A tryptophan stands out on this target's surface: a broad aromatic side chain on a strand, with an arginine two positions further along. Around it run loops rich in proline, serine and tyrosine. What should an antibody place against such a surface? The target is a carbohydrate binding domain-containing protein from Aerococcus, and the sequence may be one domain of it.

Target sequence: MLTKSRILLNNRNNWEGVGGVDVRKNDNYIYGRSLYKKSPTWIRLINYSFNQLRFDLNEEYILRFEAKHSKDNYDLIIQFGDLPSVYDVADIERTWITSEWKTYEVTFTPTRQPNSNSCIQFYVSLSGTSDPSDELWLRNLSIAKKE

The tryptophan is Trp42 and the arginine is Arg44. One nearby loop carries Ser39 and Pro40; another runs from Leu83 through Pro84, Ser85, Val86 and Tyr87 to Asp88. The binder is an antibody Fv with a heavy and a light chain, each numbered sequentially from its first residue.

Starting antibody, heavy chain then light chain: VH: QVQLQESGAELVRPGASVKLSCKASGYLDEYAAYNWVKQRPGQGLEWIGNIETDNGKINYNQKFKDKATLTVDKSSNTAYIQLSSPTSEDSAVYYCTRLESPLVYWGQGTTLTVSA VL: DIQLTQSPALMSASPGEKVTMTCSASSSVRYMYWYQQKPRSSPKPWIYLTDLLESGVPARFSGSGSGTSYSLTISSMEAEDAATYYCQQLYSTPFTFGGGTKLELK

In silico complex, binder last:
């Protein structure tokens, strides 16, 4: 259920890894490391508490988060969609991130409500290019309606 | 890698129910859907339906809802399609696919021949 | 049901030529998937989420589009690219395919 201000998505119990990721969670961050030199699947950290949110459809929202990746100049893909399908709540967003902690904001426009399988998916590694050195850190995630 | 191994070719008489299988192996996502696709000789691809592994939800193409029955055995990672009352129109290659968003994996196909 | 219309149904190209084929949807979809199929083989995933190449797909391939209009482009034709290409939408069940574009080497 979406409130009128900022929804925090930091409950670590609502995070999972998908596609061969070593996941670590603590009070400060969610972390994923690729387990394989080459993976046939996309390796992701997902937040599934997103499935309980309800949006004003066709209105802009901001996902705010802090992140870093083990590789500099990494093209982070963020998907607002269901598992296992690609029936997304909003379009895929991309943002370049670095190997240093920084704050990022991504605008998205929900056109459908989340269902029980919906989640936010952060890609740790791209399919076919995975290696054990690929790592993603996330913290301080929130969603708010754009003013 | 996700690998899909479909059952072997089948030759059946009209009316004799047939059940085709698709076994998944490799590093499997918990959240997946098996899809079945029909291709008649020299023709394109028709989506029959899918079954989601997590919740058992089934979606049929209306064209096939009275022909096909989809099931999955989670313990063996095997999906099944049962074709009722086959006719010569059901002679085709049947592909199993596994959707693990955003990727789709394909099996090698099973040829079904329904004798006249 | 969302109908996908691929155009042209048949085309040919000489080595080195740019190739563009299209997939039009009867209503808006978010993404398009593309498959390559050669005779006696299963379809192979080729492009997913409109513009992302599957592992092992040569960089000369690209995908583009949005809404109801999508395309697959080969920047410079090679003999191995001769195949039938199918598009598929995964937006709304039934997850329909296009009728295919057969690409032949000239």
């Amino acid at each position: 259920m979406l409130t009128k201000s900022r929804i925090l998505l930091n409950n670590r119990n609502n995070w999972e890894g998908v596609g061969g990721v070593d996941v670590r969670k603590n009070d400060n961050y969610i972390y994923g490391r690729s387990l394989y030199k080459k993976s046939p699947t996309w390796i992701r950290l997902i937040n599934y508490s997103f499935n309980q949110l309800r949006f004003d459809l066709n209105e802009e929202y901001i996902l705010r988060f802090e992140a870093k990746h083990s590789k500099d100049n990494y093209d982070l893909i963020i998907q607002f969609g269901d598992l296992p399908s690609v029936y997304d709540v909003a379009d895929i967003e991309r943002t370049w991130i670095t190997s240093e902690w920084k704050t990022y904001e991504v605008t998205f426009t929900p056109t459908r409500q989340p269902n029980s399988n919906s989640c936010i998916q952060f890609y740790v590694s791209l399919s076919g290019t995975s290696d054990p050195s690929d790592e993603l850190w996330l913290r301080n995630l929130s969603i708010a309606k754009k003013e | 890698q996700v690998q899909l191994q479909e059952s072997g070719a089948e030759l059946v008489r009209p009316g004799a129910s047939v059940k085709l299988s698709c076994k998944a192996s490799g590093y499997l996502d918990e959240y997946a859907a098996y899809n079945w696709v029909k291709q008649r000789p020299g023709q394109g691809l028709e989506w029959i339906g899918n079954i989601e592994t997590d919740n058992g939800k089934i979606n049929y193409n209306q064209k096939f809802k009275d022909k096909a029955t989809l099931t999955v055995d989670k313990s063996s990672n095997t999906a099944y399609i049962q074709l009722s009352s086959p006719t010569s129109e059901d002679s085709a290659v049947y592909y199993c696919t596994r959707l693990e968003s955003p990727l789709v994996y394909w099996g090698q196909g099973t040829t079904l021949t329904v004798s006249a | 049901d969302i109908q996908l219309t691929q155009s042209p149904a048949l085309m040919s190209a000489s080595p080195g030529e740019k190739v563009t084929m299209t997939c039009s949807a009867s209503s808006s979809v978010r993404y398009m998937y593309w498959y390559q199929q050669k005779p006696r083989s299963s379809p192979k995933p080729w492009i997913y989420l409109t513009d992302l190449l599957e592992s092992g797909v040569p960089a000369r391939f690209s995908g583009s589009g949005s809404g109801t209009s999508y395309s697959l482009t080969i920047s410079s034709m090679e003999a191995e690219d001769a195949a039938t290409y199918y598009c598929q939408q995964l937006y709304s069940t039934p997850f329909t395919f296009g009728g295919g574009t057969k690409l032949e080497l000239k």

Structures and outcomes alike are computed, not measured: the effect of each mutation is inferred from how a structure prediction model scores the interface. The starting antibody is the first baseline, and a mutation is carried forward only when it improves on the baseline of the moment.

## Trial 1: heavy D29S/light Y48E

What happens if heavy Asp29, in CDR-H1, becomes a small neutral serine while light Tyr48, in the framework, becomes an acidic glutamate?

Result: Predicted affinity decreases sharply, and the baseline stays. In the baseline, heavy Asp29 forms a salt bridge with target Arg44 and packs against Val18, while light Tyr48 has no steady target contact. Serine has no charge to offer Arg44, which probably hurts. The model gives no reliable pose for the pair, so their shares of the loss cannot be separated.

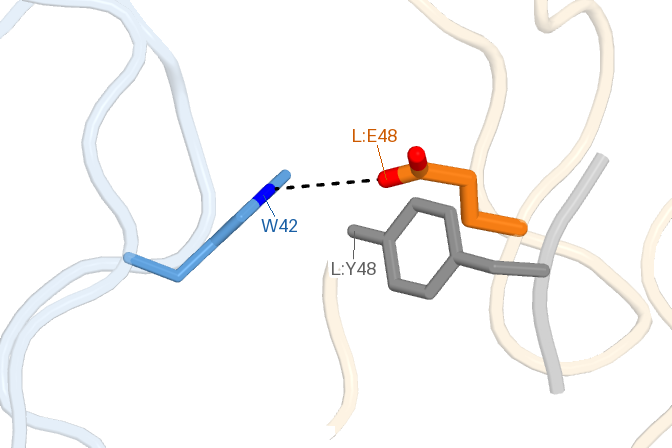
Light Y48E near target Trp42, with the old side chain in gray, the new one in orange and the target in blue. Only one of the repeated predictions is pictured each time, with dashes for its possible hydrogen bonds; only those that persist from model to model count as bonds in the text.

## Trial 2: heavy A32S/heavy L99Y

Can the heavy chain take more polar groups, with serine for Ala32 in CDR-H1 and tyrosine for Leu99 in CDR-H3?

Result: The double mutant is expected to be a much weaker binder, so the baseline is kept. Heavy Leu99 rests on target Pro84, one nonpolar surface on another, and heavy Ala32 only grazes the same proline. Adding hydroxyl groups beside Pro84 may suit it less well. The new pose is too uncertain to read, and either mutation could be responsible.

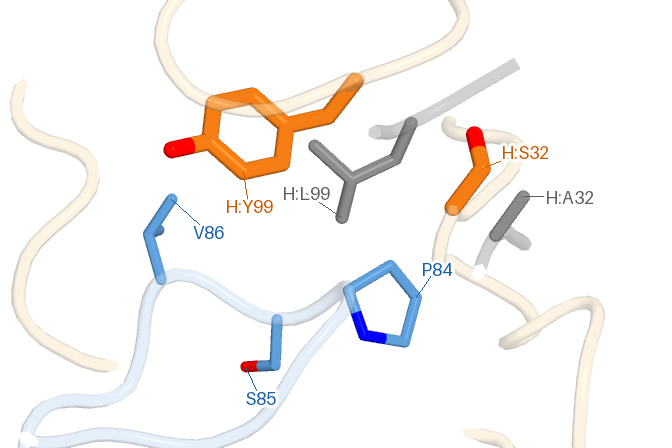
Heavy L99Y and heavy A32S beside target Pro84, Ser85 and Val86.

## Trial 3: heavy N55L

Heavy Asn55 sits in CDR-H2. Would a greasy leucine serve better than this polar amide?

Result: Predicted binding is greatly reduced, and the baseline does not change. Heavy Asn55 makes only slight contact with target Asn117. Leucine cannot hydrogen-bond through its side chain, so it is probably a poorer neighbor for a polar asparagine. Still, so light a contact does not account for so large a drop, and the variant's own pose is not dependable.

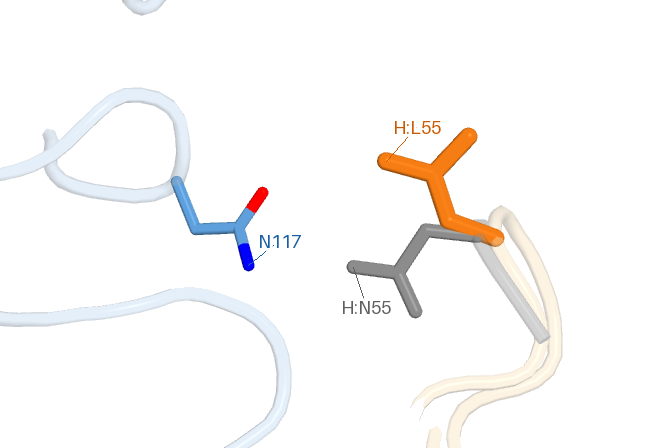
Heavy N55L near target Asn117.

## Trial 4: heavy D29Y/heavy S101N

Suppose heavy Asp29 becomes a large aromatic tyrosine, and heavy Ser101, in CDR-H3, becomes the longer asparagine. Does the added size help?

Result: Predicted affinity falls a long way; the baseline stands. The baseline has two polar links here: the salt bridge from heavy Asp29 to target Arg44, and a hydrogen bond from the heavy Ser101 side chain to the backbone of Ser85. Tyrosine is uncharged at position 29, so losing the salt bridge is a likely part of the cost. With two mutations and no trustworthy pose, the blame stays shared.

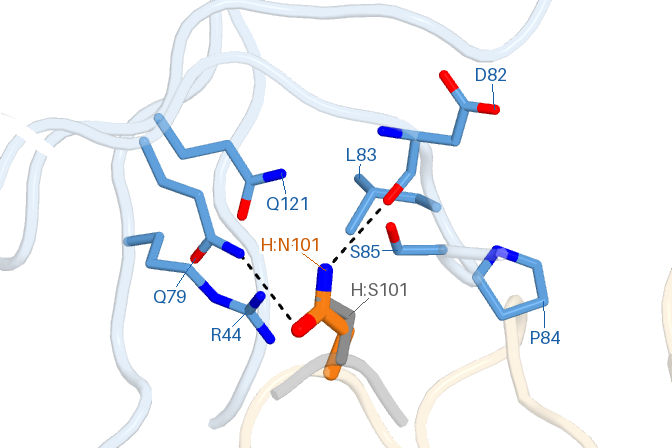
Heavy S101N among target Arg44, Gln79, Asp82, Leu83, Pro84, Ser85 and Gln121.

## Trial 5: heavy A32Y/heavy Y105W

What if two heavy-chain positions grow at once, Ala32 to tyrosine in CDR-H1 and Tyr105 to tryptophan in CDR-H3?

Result: This pair is expected to be a far weaker binder than the baseline, which remains in place. Heavy Ala32 barely reaches target Pro84, and heavy Tyr105 has no steady target contact. The added bulk may crowd its surroundings, but the baseline contacts do not explain the size of the loss, and no clear pose emerges to settle it.

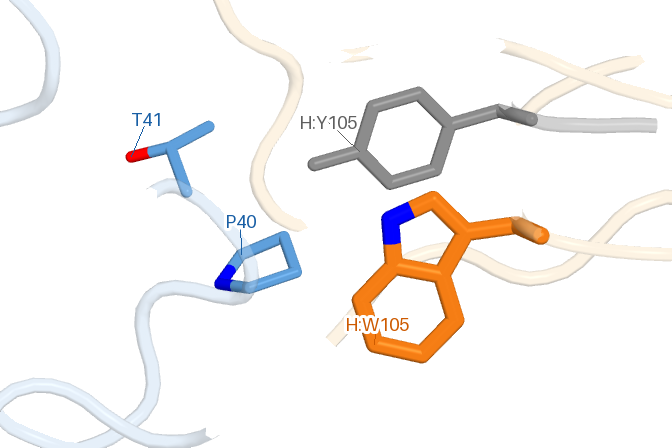
Heavy Y105W near target Pro40 and Thr41.

## Trial 6: heavy Y31M

Heavy Tyr31 lies in CDR-H1. Can flexible, nonpolar methionine replace its aromatic ring?

Result: Predicted binding is strongly reduced, and the baseline holds. Heavy Tyr31 packs against target Leu83. Methionine is also nonpolar enough to sit beside a leucine, but it lacks the broad, rigid ring, which is probably what is missed. This mutation is made alone, so the loss belongs to it, even though the model cannot place the new side chain with confidence.

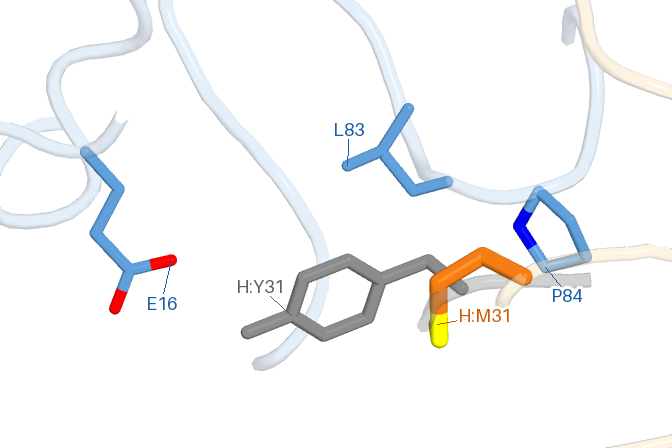
Heavy Y31M near target Glu16, Leu83 and Pro84.

## Trial 7: light Y31L

The light chain has its own Tyr31, in CDR-L1. Does leucine, with neither ring nor hydroxyl, do as well?

Result: Predicted affinity decreases, plainly though not drastically, and the baseline is retained. Light Tyr31 lightly touches target Asp91. Leucine cannot hydrogen-bond to an acidic residue through its side chain, so it is likely a less suitable neighbor. The variant's pose is uncertain, which leaves this as an inference.

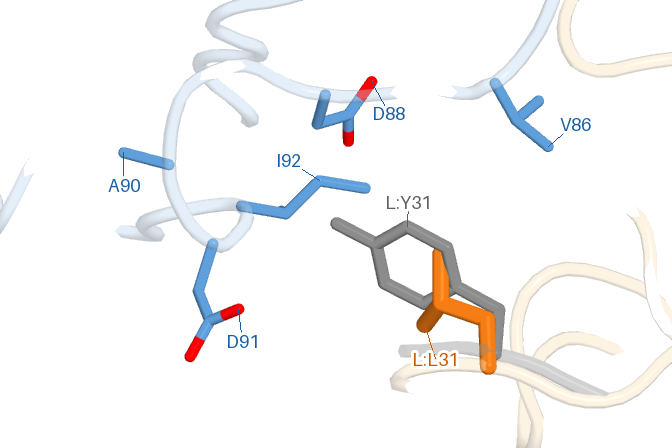
Light Y31L, laid onto the earlier design's pose, near target Val86, Asp88, Ala90, Asp91 and Ile92.

## Trial 8: light Y91L

Light Tyr91, in CDR-L3, is another tyrosine. What does leucine do here?

Result: Predicted affinity increases, and light Y91L joins the baseline. Light Tyr91 packs on target Tyr87; light Leu91 keeps that contact and also packs on Asp88. A smaller nonpolar side chain may simply fit better against Tyr87. The mutation stands alone, so the gain is its own.

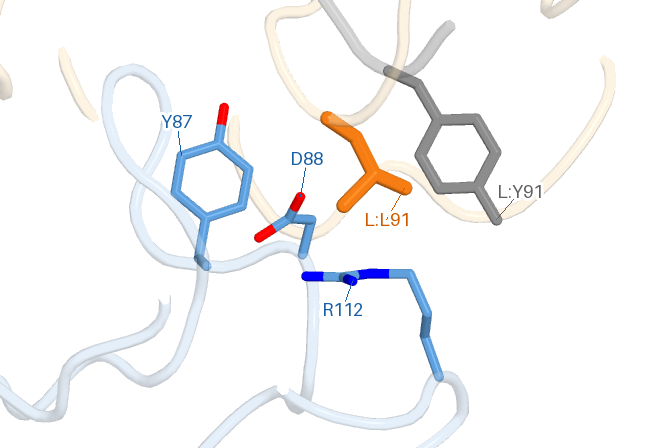
Light Y91L against target Tyr87, Asp88 and Arg112.

## Trial 9: heavy P102G/heavy L103Y

Two neighbors in CDR-H3 change together: rigid Pro102 becomes glycine, the smallest residue, and Leu103 becomes tyrosine. What does the loop do with them?

Result: The pair is expected to be a much stronger binder, and both mutations enter the baseline. Heavy Pro102 had packed on target Trp42 and Tyr123; heavy Gly102 instead forms backbone-to-backbone hydrogen bonds with Pro84 and Ser85. Heavy Leu103, without a steady contact in the previous baseline, gives way to a tyrosine that packs on Ser39, Pro40 and Trp42. An aromatic ring beside Trp42 and Pro40 is a plausible source of the gain, but the mutations arrive together and cannot be credited separately.

There is a price: heavy Glu52 loses its packing on Pro84, and heavy Ser101 loses its hydrogen bond to the Ser85 backbone. Elsewhere, heavy Tyr27 gains packing on Gly20 and Leu35.

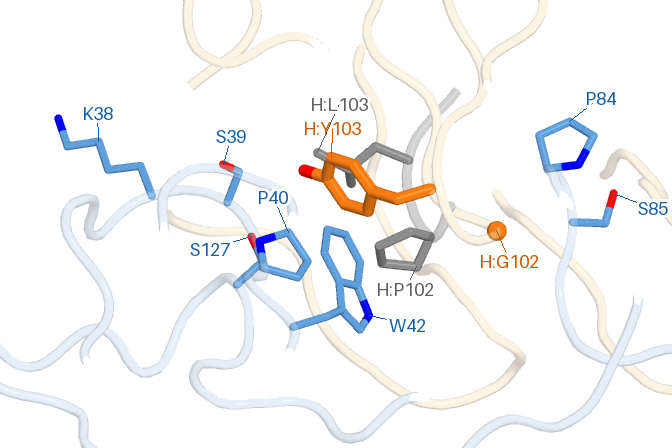
Heavy P102G and heavy L103Y among target Lys38, Ser39, Pro40, Trp42, Pro84, Ser85 and Ser127.

## Trial 10: heavy Y103P/light L90Y

Is proline enough at heavy position 103, when light Leu90, in CDR-L3, also becomes tyrosine?

Result: Predicted binding is heavily reduced, so the baseline keeps heavy Tyr103 and light Leu90. Heavy Pro103 still packs on target Pro40 and Trp42 but loses Ser39. Proline is smaller and has no aromatic ring, a likely handicap beside Trp42. Light Tyr90 keeps the backbone hydrogen bond to Tyr87, yet its part in the loss cannot be excluded.

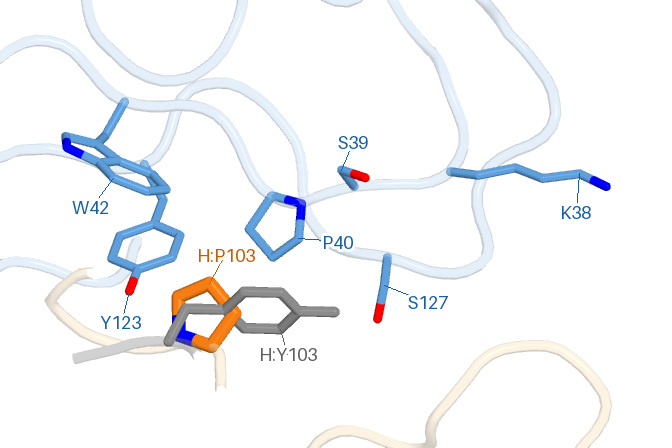
Heavy Y103P near target Lys38, Ser39, Pro40, Trp42, Tyr123 and Ser127.

## Trial 11: heavy L99Y

Heavy L99Y returns, now alone and in a different baseline. Is tyrosine welcome against the proline loop?

Result: Predicted affinity falls steeply, and heavy Leu99 stays in the baseline. Locally, tyrosine appears to gain: it keeps the packing on target Pro84, adds Ser85 and hydrogen-bonds to the Ser85 backbone. But the whole pose shifts, and the backbone hydrogen bonds from heavy Ser101 and Gly102 to Pro84 disappear, as does heavy Tyr27's packing on Leu35. The larger side chain probably displaces its neighbors, so more contact at one position does not mean a better interface.

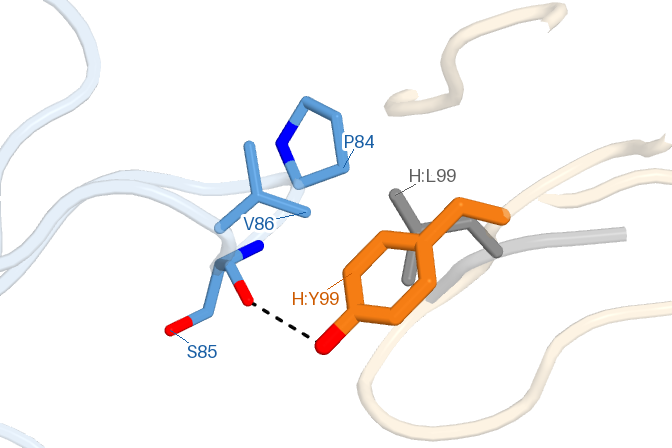
Heavy L99Y beside target Pro84, Ser85 and Val86.

## Trial 12: heavy L99N/heavy Y103H

What if both CDR-H3 positions become more polar, asparagine at 99 and histidine at 103?

Result: The double mutant is expected to be a far weaker binder; the baseline is unchanged. It replaces heavy Leu99, which packs on target Pro84, and heavy Tyr103, which packs on Ser39, Pro40 and Trp42. More polar side chains are likely a poorer match for these largely nonpolar contacts. No firm pose is available, and the two effects remain entangled.

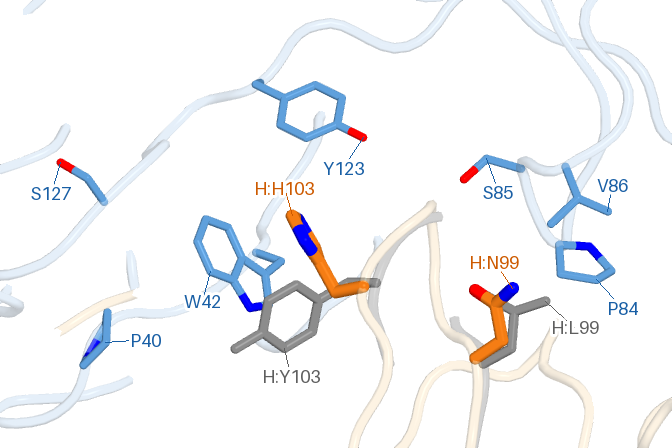
Heavy Y103H and heavy L99N among target Pro40, Trp42, Pro84, Ser85, Val86, Tyr123 and Ser127.

## Trial 13: heavy Y105R

Heavy Tyr105 sits near the end of CDR-H3. Can a long, positively charged arginine take its place?

Result: Predicted affinity drops severely, and the baseline remains. Heavy Tyr105 has only marginal contact with target Ser39 and Pro40. Neither residue offers a negative charge to pair with arginine, which may count against it, but such slight contacts leave most of the loss unexplained.

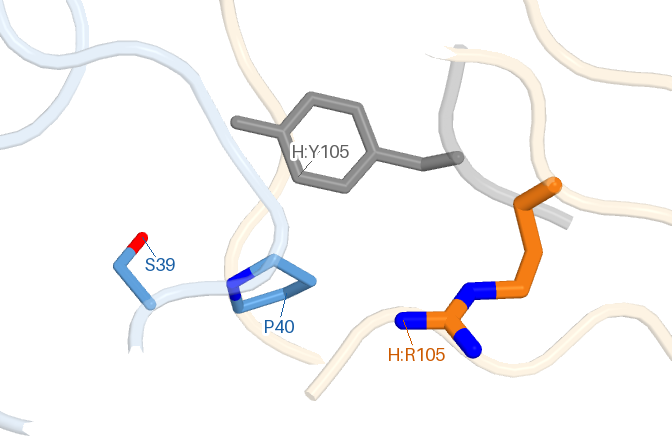
Heavy Y105R near target Ser39 and Pro40.

## Trial 14: heavy D29F/light L91Q

Heavy Asp29 sits close to target Glu16, a like charge. Does uncharged phenylalanine do better, with light Leu91 changed to polar glutamine?

Result: Predicted binding is much reduced, and neither mutation is kept. Heavy Phe29 packs on target Glu16, Val18, Arg44 and Leu83, but it cannot replace the salt bridge to Arg44, a probable cost. Light Gln91 loses the backbone hydrogen bond to Tyr87 and keeps only faint contact there. Both changes may contribute.

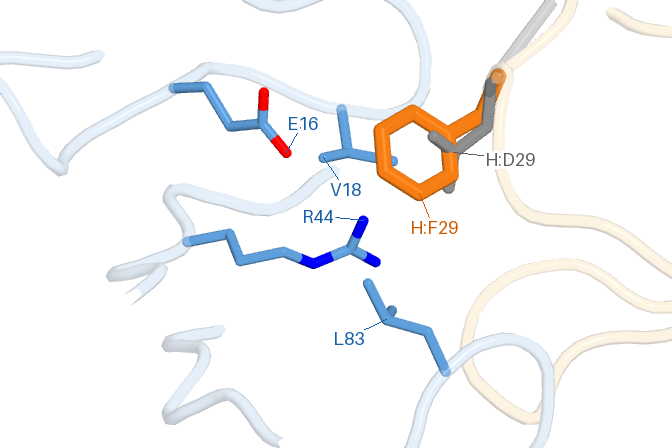
Heavy D29F among target Glu16, Val18, Arg44 and Leu83.

## The overall best

The best design is the baseline from trial 9, carrying light Y91L and heavy P102G/L103Y. It is predicted to bind far more strongly than the starting antibody.

Final antibody, heavy chain then light chain: VH: QVQLQESGAELVRPGASVKLSCKASGYLDEYAAYNWVKQRPGQGLEWIGNIETDNGKINYNQKFKDKATLTVDKSSNTAYIQLSSPTSEDSAVYYCTRLESGYVYWGQGTTLTVSA VL: DIQLTQSPALMSASPGEKVTMTCSASSSVRYMYWYQQKPRSSPKPWIYLTDLLESGVPARFSGSGSGTSYSLTISSMEAEDAATYYCQQLLSTPFTFGGGTKLELK

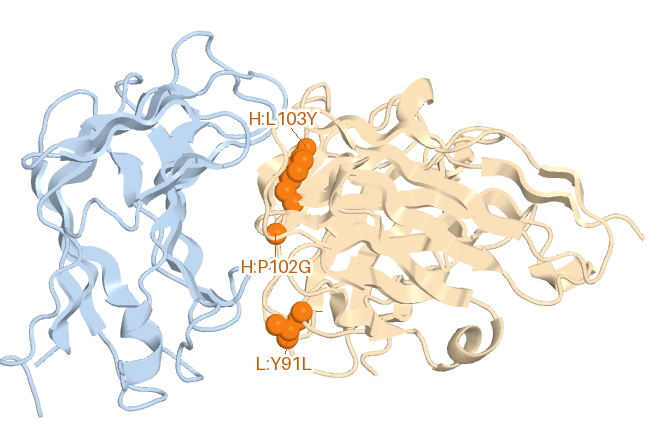
The whole final complex, with the target in pale blue, the binder in pale orange and the side chains that differ from the start as orange spheres.

## What this target wants from a binder

The predictions favor an acidic side chain at heavy position 29, facing Arg44. Serine, tyrosine and phenylalanine all lose there, though always alongside another mutation. Beside Ser39, Pro40 and Trp42, they favor tyrosine at heavy 103; proline and histidine do worse, again in company. Glycine at heavy 102 accompanies that tyrosine, so its own value is untested.

Against Pro84, heavy Leu99 is the safest choice: tyrosine fails even alone, despite its extra contacts. Heavy Tyr31 should keep its aromatic ring near Leu83 and Ile46. On the light chain, compact, nonpolar Leu91 suits Tyr87 better than tyrosine does, while glutamine loses in a paired trial. Light Tyr31 is worth keeping near Asp91, with which it hydrogen-bonds in the final model.

What should a designer avoid? Removing the charge opposite Arg44, putting polar or oversized side chains against Pro84, and judging a mutation by its local contacts alone. Heavy Asn55 and Tyr105 also look best left alone, although their contacts do not show why.